# Editing a nanobody against RecX

The target is regulatory protein RecX from a Prevotellaceae bacterium.

Target sequence: MKSNDFESLYRRAGAYCARRETCRGDLEKKFRAADIDPDLIDRVLQRLEDEKFIDEQRYARAFVHDKAAFARWGRIKIRNALRLKGISRENIAIALEEEIDEKTYRQTLRDLLAAKLRTLKFDPSDRRATYLAAQKLARFAASRGFEAEAVFSEIDHLSAL

Starting nanobody, numbered sequentially: QVQLQESGGGLVQPGGSLRLSCSASGSTFIFHSMGWYRQALGKQRELVANIQYNGFIYYIDSVKGRFTISRDNAKNMVYLQMNSLKPEDTAVYFCNALQRGPDDDDEEYDYWGQGTQVTVSS

Here is the predicted structure of the unmutated complex.
């Protein structure tokens, strides 16, 4: 049975947030999907923010850390995902700067490109085949959200191309 | 193969204290959260306290000020210090760990210990 009582909803939402770093946008989406009264949603979300169950900057930093370190996403994909969640441009920028170490980020990109290159079959002495392989590498890295400048720089350092 | 092992349960008088410990083995990663649930006879299992890898802590209202959760990420340990125990705290206490998948927000894995009995007599 769903309850529209503020205390009941706050308690259940607090228990959910206790276990899972979440953001206002994602939690609001869950409440709307459960047909909860919009005014009640806003009151519960405000109380959750006041009590630090949710915190936009904390969420953004955790998301950047997890996606960069474990999902191996580039900044563009991370930024776009956070924008869709309603995170402010300022908090996204802070999180990206604080949680991504540039040296580690470039090493991740290099490792991904090297692994992808090993799956490609082509004659490295054939200029057309080498060009097409580089295009496949660039599309692969772009699909994971890496910036074009970083991608081209790291592809240029691959000796097989 | 993640395995959780609780320890520290027992029989105690009202007003007494116990310290629960939970160790996680078989994991090379830090869990998103670790926590304690309890299940009293004839009742549903309920969250008591949780601590996330970033240090965020939650308690249910009935234990605030009496219970303290802490975590040692390097050892994959979580602890629950229980002070000022009441008969209402009598339950089997379960350790829990939540792991999230890196690419899919819906990919979550829960791990549970076997439980340790806490009995507050009176």
């Amino acid at each position: 049975m769903k309850s529209n009582d503020f205390e009941s909803l706050y308690r259940r939402a607090g228990a959910y947030c206790a276990r899972r770093e979440t953001c206002r946008g994602d939690l609001e989406k869950k409440f709307r999907a459960a047909d909860i009264d919009p005014d009640l949603i806003d009151r519960v979300l405000q109380r959750l923010e006041d009590e630090k169950f949710i915190d936009e900057q904390r969420y953004a930093r955790a998301f950047v850390h997890d996606k960069a370190a474990f999902a191996r996403w580039g900044r563009i994909k991370i930024r776009n995902a956070l924008r869709l969640k309603g995170i402010s441009r300022e908090n996204i920028a802070i999180a990206l700067e604080e949680e991504i170490d540039e040296k580690t980020y470039r090493q991740t990109l290099r490792d991904l490109l090297a692994a992808k290159l090993r799956t490609l079959k082509f004659d490295p002495s054939d200029r057309r085949a080498t060009y097409l392989a580089a295009q496949k590498l660039a599309r692969f890295a772009a699909s994971r959200g890496f910036e074009a400048e970083a991608v081209f720089s790291e592809i240029d350092h691959l000796s097989a191309l | 193969q993640v395995q959780l092992q609780e320890s520290g349960g027992g029989l105690v008088q009202p007003g007494g204290s116990l310290r629960l410990s939970c160790s996680a083995s078989g994991s090379t990663f830090i869990f998103h959260s670790m926590g304690w649930y309890r299940q009293a006879l004839g009742k549903q299992r309920e969250l008591v306290a949780n601590i996330q890898y970033n240090g965020f802590i939650y308690y249910i209202d009935s234990v605030k000020g009496r219970f303290t959760i802490s975590r040692d990420n390097a050892k994959n340990m979580v602890y629950l210090q229980m002070n000022s125990l009441k008969p209402e705290d009598t339950a089997v206490y379960f350790c829990n760990a939540l792991q999230r998948g890196p690419d899919d927000d819906d990919e979550e894995y829960d791990y549970w210990g076997q439980g340790t009995q806490v009995t507050v007599s009176s």

All structures and outcomes here are computed predictions, and none has been checked at the bench.

## Variant 1: H32S, Q52L, D104S

In the starting nanobody, H32 (CDR1) hydrogen-bonds to the backbone of RecX E21, Q52 (CDR2) to that of RecX C17 and A18, and D104 (CDR3) grazes RecX K67. The variant comes out behind in the prediction, leaving the start as the current lead. S32 makes no lasting contact, and L52 rests against RecX R19, R20 and E21. Lost hydrogen bonds, including those from nanobody R100 and P102, may add up.

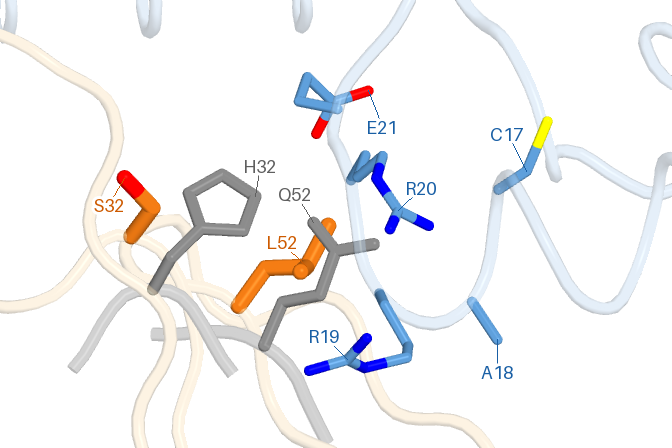
Q52L and H32S beside RecX C17 to E21, with old side chains gray, new ones orange and target residues blue. The close-ups each come from a single predicted structure, whose polar contacts are dashed; the text follows the consensus of the predictions, so the two can differ.

## Variant 2: N50W, Y53S, D105R

In CDR2, N50 bonds to the backbone of RecX A18 and Y53 brushes RecX A62 and D66, while CDR3's D105 pairs with RecX K67 and K85. These edits are predicted to be strongly deleterious. W50 keeps contact without the hydrogen bond, and S53 and R105 disengage. Arginine probably suits a site between lysines poorly.

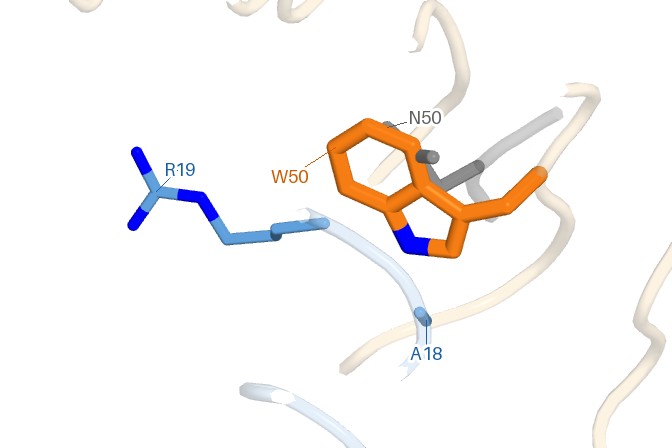
N50W beside RecX A18 and R19.

## Variant 3: P102A, E108G

Both edits are in CDR3, where P102 lies against RecX F70 and A71 and E108 forms a salt bridge with RecX R20. The prediction puts this pair behind. A102 retains only a backbone bond to RecX K67, and G108 loses contact. Either missing side chain could be responsible.

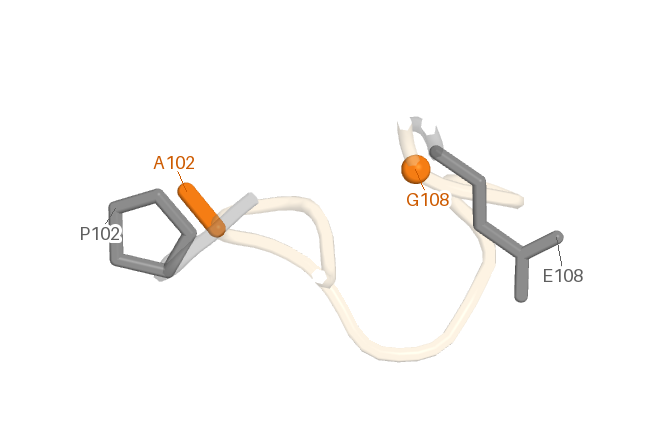
P102A and E108G, with the old binder laid onto the new pose.

## Variant 4: S33G, Y58F

S33 in CDR1 bonds to the backbone of RecX R19, and Y58 in CDR2 sits against RecX A18 and F53. The combination is predicted to be neutral and is not kept. G33 gives up its bond, while nanobody F58 keeps the tyrosine's partners, suggesting that the ring matters more than the hydroxyl.

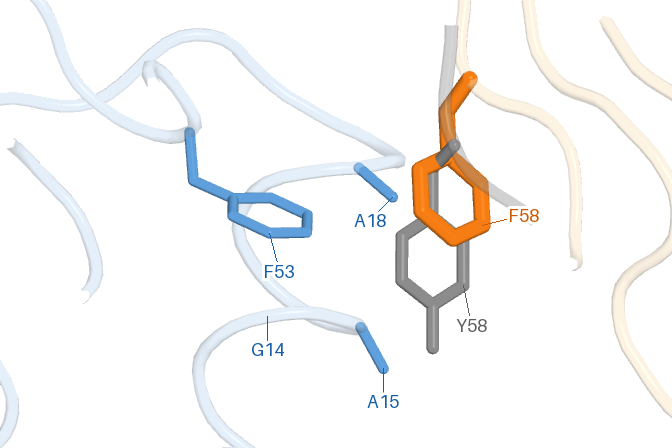
Y58F near RecX A18 and F53.

## Variant 5: H32M, D110S

Nanobody H32 contacts RecX E21, and D110 in CDR3 forms a salt bridge with RecX R19. This variant comes out about level with the current lead, which stays. M32 disengages and S110 only skims the arginine, but nanobody F31 gains contact with RecX A69 and F70, perhaps compensating.

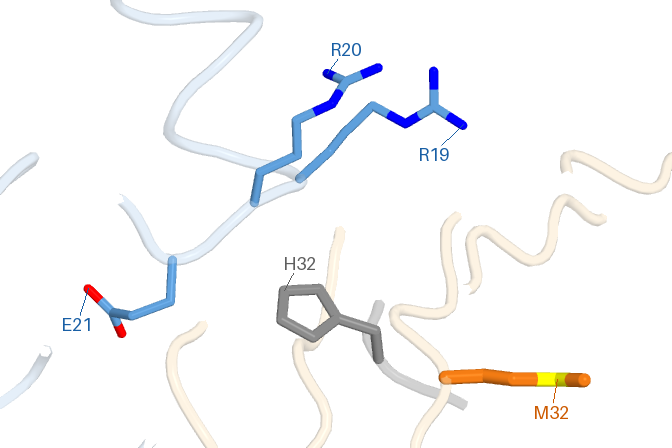
H32M near RecX R19, R20 and E21.

## Variant 6: S33A, R100Y

Nanobody S33 bonds to the backbone of RecX R19, while R100 in CDR3 lies along RecX R20 and bonds to the target's E21 backbone. The result falls far behind in the prediction. The nanobody cannot be placed reliably, so there are no new contacts to interpret. Since S33G is tolerated in variant 4, R100Y is the likelier cause.

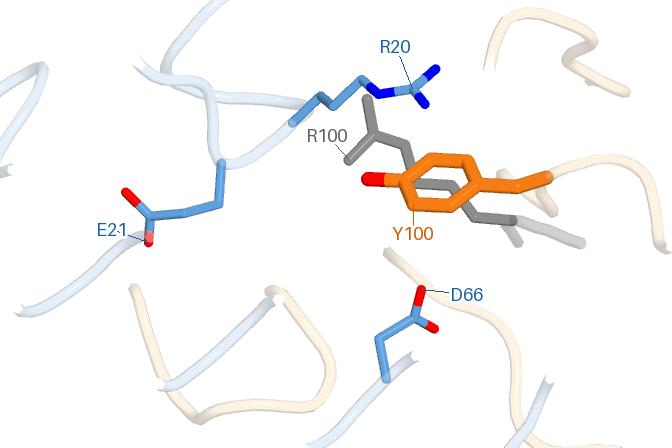
R100Y with RecX R20, E21 and D66.

## Variant 7: D104E, D110S

Nanobody D104 just reaches RecX K67, and nanobody D110 pairs with RecX R19. Together the edits are predicted to be deleterious. E104 stays peripheral, S110 trades the salt bridge for a hydrogen bond, and nanobody D103 loses its bond to RecX W73. D110S also appears in the neutral variant 5, so the lost bridge alone does not explain this.

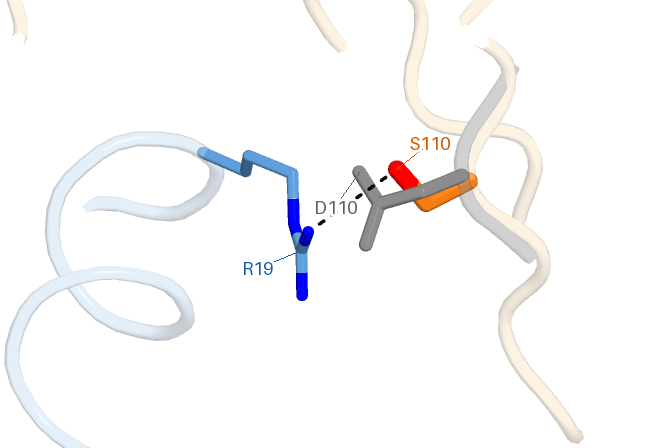
D110S beside RecX R19, with the old binder laid onto the new pose.

## Variant 8: F56I, R100K, D105E

F56 in CDR2 nestles against RecX K52, F53 and R58. In CDR3, R100 contacts RecX R20 and E21, and D105 bridges RecX K67 and K85. The variant trails the current lead in the prediction. I56 reaches only RecX R58, K100 hardly makes contact, and E105 loses the bridge to RecX K67. Preserving charge or hydrophobicity is apparently not enough when shape changes.

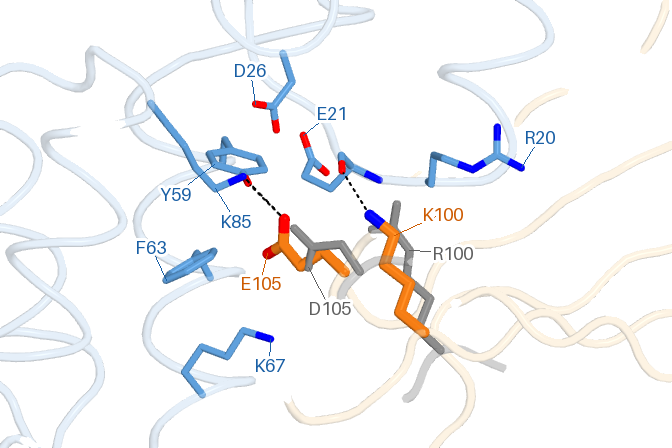
D105E and R100K among RecX R20, E21, K67 and K85.

## Variant 9: Y53L, F56A, L98M

Nanobody Y53 grazes RecX A62 and D66, nanobody F56 covers RecX K52, F53 and R58, and CDR3's L98 leans on RecX R19. A strongly deleterious effect is predicted. M98 keeps its contact, but neither L53 nor A56 holds the target. Removing the ring at 56 plausibly leaves a useful packing surface uncovered.

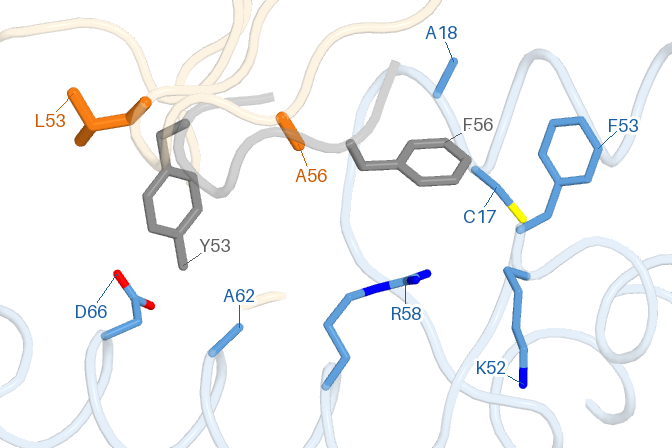
F56A and Y53L near RecX K52, F53, R58, A62 and D66.

## Variant 10: N50K, D104T, D110E

Nanobody N50 and D110 both contact RecX R19, while nanobody D104 brushes RecX K67. This set comes out far behind in the prediction, with no dependable binding geometry. A lysine beside the target's arginine could be repulsive, though the other edits cannot be ruled out.

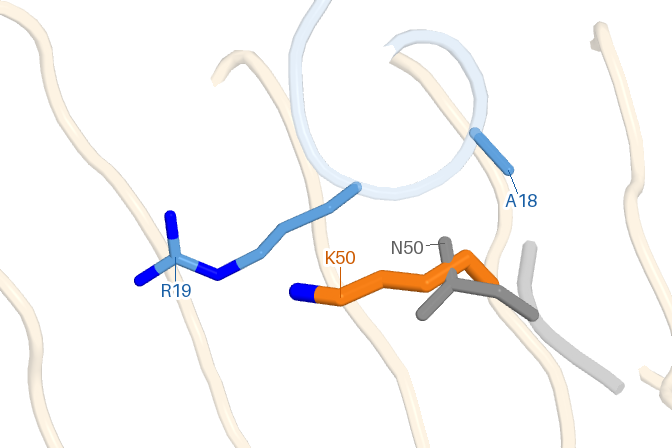
N50K next to RecX A18 and R19.

## Variant 11: H32Y, R100E

Nanobody H32 and R100 both bond to the backbone of RecX E21, with R100 close to the equally positive RecX R20. The pair is predicted to be strongly deleterious, and the complex becomes uncertain. Reversing the charge might look attractive, but a glutamate side chain cannot donate arginine's hydrogen bond, which may matter more.

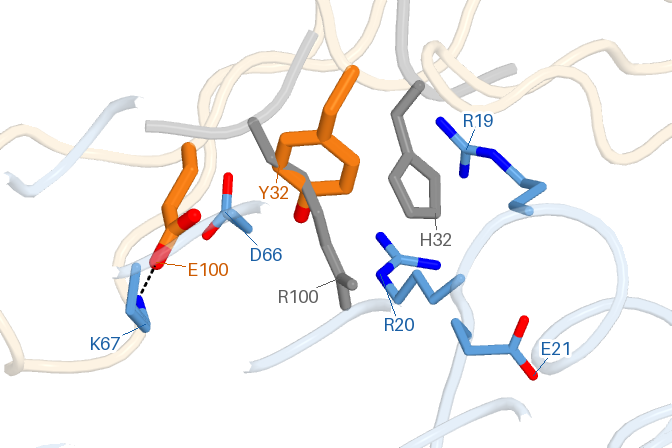
R100E and H32Y around RecX R19, R20, E21 and D66.

## Variant 12: F56W, Y58T, L98Q

The nanobody's F56 and Y58 rings both touch RecX F53, and its L98 rests on RecX R19. The prediction places this variant far behind. No trustworthy pose emerges to explain why. Losing the ring at 58 or making 98 polar could each disrupt packing.

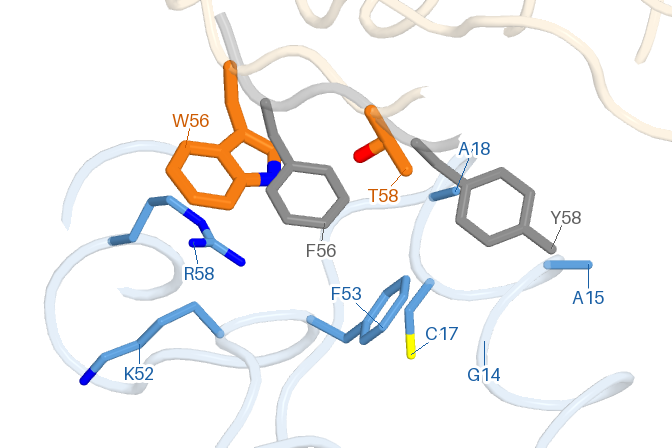
F56W and Y58T near RecX A18, K52, F53 and R58.

## Variant 13: H32Q, R100W, P102L

Nanobody H32 and R100 hold the backbone of RecX E21, and nanobody P102 meets RecX F70 and A71. These edits are predicted to be highly deleterious, leaving the binding mode unresolved. Replacement of R100 is shared with variants 6, 8 and 11, making it the main suspect.

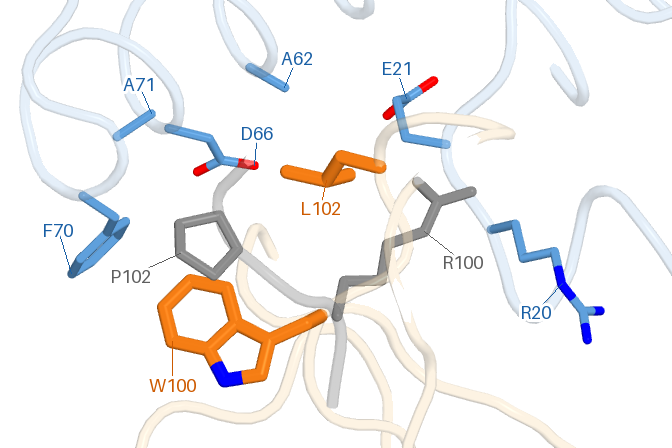
P102L and R100W near RecX R20, E21, F70 and A71, with the variant laid onto the earlier pose.

## Variant 14: N54L, F56W, P102L

In CDR2, N54 hydrogen-bonds to RecX E21 and F56 lies on RecX K52, F53 and R58, while CDR3's P102 touches RecX F70 and A71. The variant comes out ahead in the prediction and becomes the current lead.

L54 meets RecX A62, and W56 adds RecX A18 to the old ring's partners. L102 settles among RecX E21, Y59, A62, F63 and D66. Broader hydrophobic packing probably outweighs the lost polar contacts, although no single edit can be credited. F56W and P102L each appear in an earlier losing set, which shows how much accompanying edits matter.

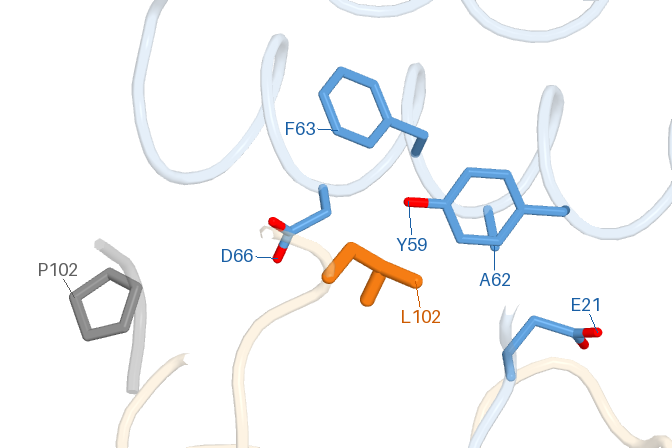
P102L among RecX E21, Y59, A62, F63 and D66, with the old binder laid onto the new pose.

## Variant 15: F29G, I30L, Q52T

In the current lead, CDR1's F29 and I30 have no persistent target contact, and Q52 bonds to the backbone of RecX C17 and A18. The edits are predicted to be beneficial, and all are carried forward.

The pose shifts, with L30 against RecX D66 and F70 and G29 skimming the latter. T52 touches RecX E21 without glutamine's backbone bonds. Nanobody H32 now bonds to RecX D66, and the nanobody's L102 backbone to RecX K67. The gain may come from better seating along this target helix.

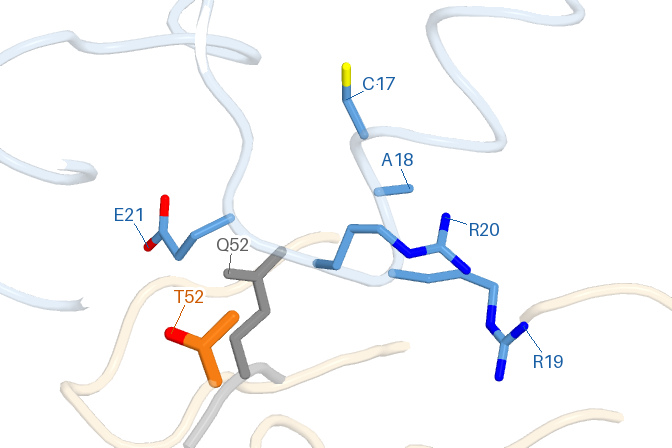
Q52T beside RecX C17 to E21.

## Variant 16: T52R, L54W

Nanobody T52 touches RecX E21, and nanobody L54 lies against RecX R61 and A62. This pair lands behind in the prediction and is dropped. R52 gains a salt bridge with RecX E21 and bonds to the target backbone, while W54 meets RecX A62 and H65. However, R52 also approaches the positive RecX R58, the pose shifts, and nanobody R100 loses its hydrogen bond. Those costs may exceed the gains.

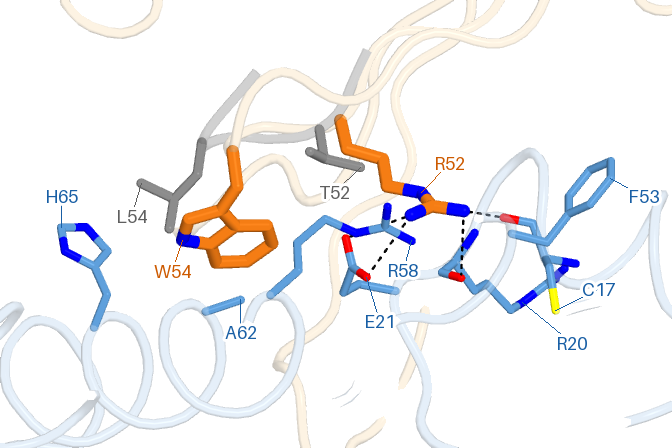
T52R and L54W among RecX C17, R20, E21, R58, A62 and H65.

## Variant 17: L54A, N96D

Nanobody L54 rests on RecX R61 and A62, and N96 in CDR3 hydrogen-bonds to RecX R19. The predicted effect is beneficial, making this the current lead.

D96 forms a salt bridge with RecX R19, adding a complementary charge with almost the same shape. A54 touches RecX R58 and bonds through its backbone to RecX R61, while neighbouring Y53 engages RecX A62 and E99. The charge pair, extra room for the tyrosine, or both could explain the gain.

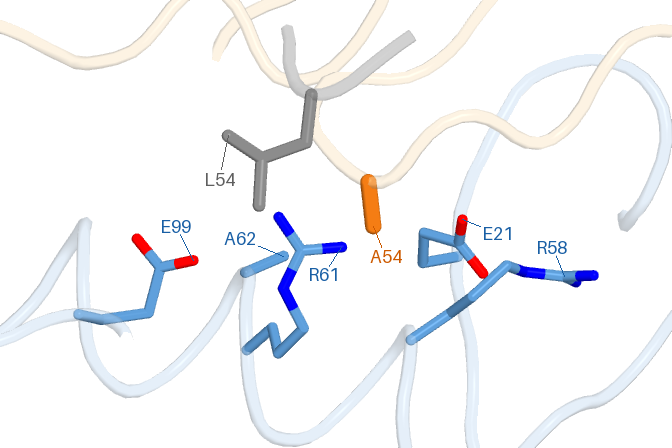
L54A near RecX R58, R61, A62 and E99.

## Variant 18: W56L, Y58R

Nanobody W56 bonds to the backbone of RecX C17 and covers RecX K52, F53 and R58, while nanobody Y58 sits on RecX A18 and F53. The variant comes out far behind in the prediction and is not kept. L56 reaches only RecX F53. The new arginine keeps the tyrosine's partners, but nanobody Y37 and Y53 lose hydrogen bonds. This patch seems to prefer broad aromatic faces.

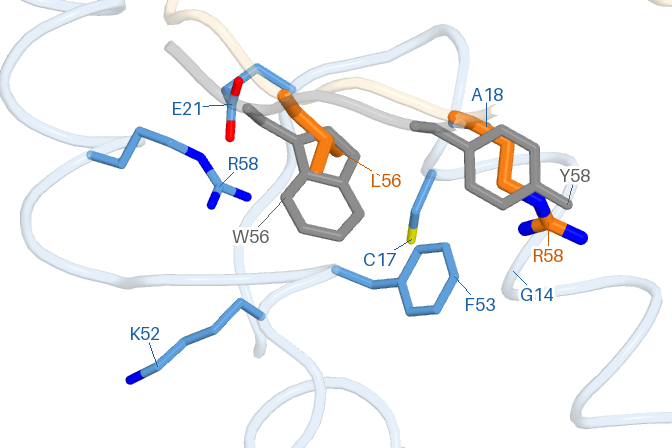
W56L and Y58R near RecX C17, A18, K52, F53 and R58.

## The resulting design and what RecX wants

The best design overall is variant 17, which comes out far ahead of the start in the prediction and has a confidently modelled interface. It carries F29G, I30L, Q52T, N54A, F56W, N96D and P102L.

Final sequence: QVQLQESGGGLVQPGGSLRLSCSASGSTGLFHSMGWYRQALGKQRELVANITYAGWIYYIDSVKGRFTISRDNAKNMVYLQMNSLKPEDTAVYFCDALQRGLDDDDEEYDYWGQGTQVTVSS

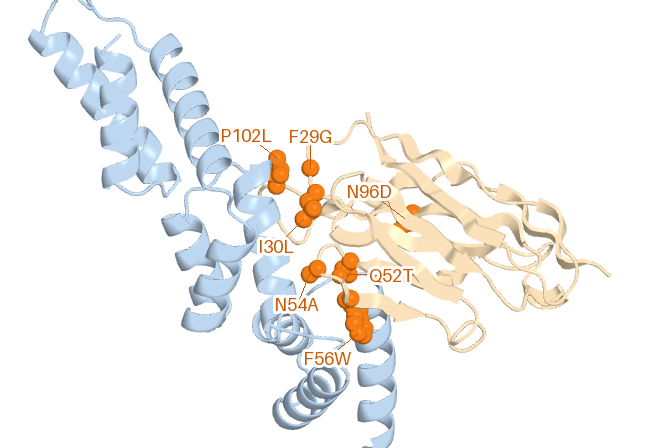
The final complex, with RecX pale blue, the nanobody pale orange and side chains that differ from the start as orange spheres.

Because every variant combines edits, preferences at single positions remain inferences. The predictions favor surrounding RecX R19 with acidic and polar groups: aspartates at nanobody 96 and 110, plus hydrogen bonds from nanobody S33, Y37 and N50. They also favor keeping nanobody R100 against RecX R20 and E21, nanobody E108 paired with RecX R20, and nanobody D105 between RecX K67 and K85.

For packing, they favor aromatic rings at nanobody 56 and 58 over RecX A18 and F53, and leucines at nanobody 30 and 102 near RecX F70. Compact side chains at nanobody 52 and 54 suit the final arrangement, in which the tyrosine between them reaches RecX H65 and E99.

The predictions argue against bulky or positive residues at nanobody 50, non-aromatic ones at 56 or 58, and replacing nanobody L98, R100 or D105. They also suggest that a new salt bridge is a poor trade when it brings like charges together and unsettles existing contacts.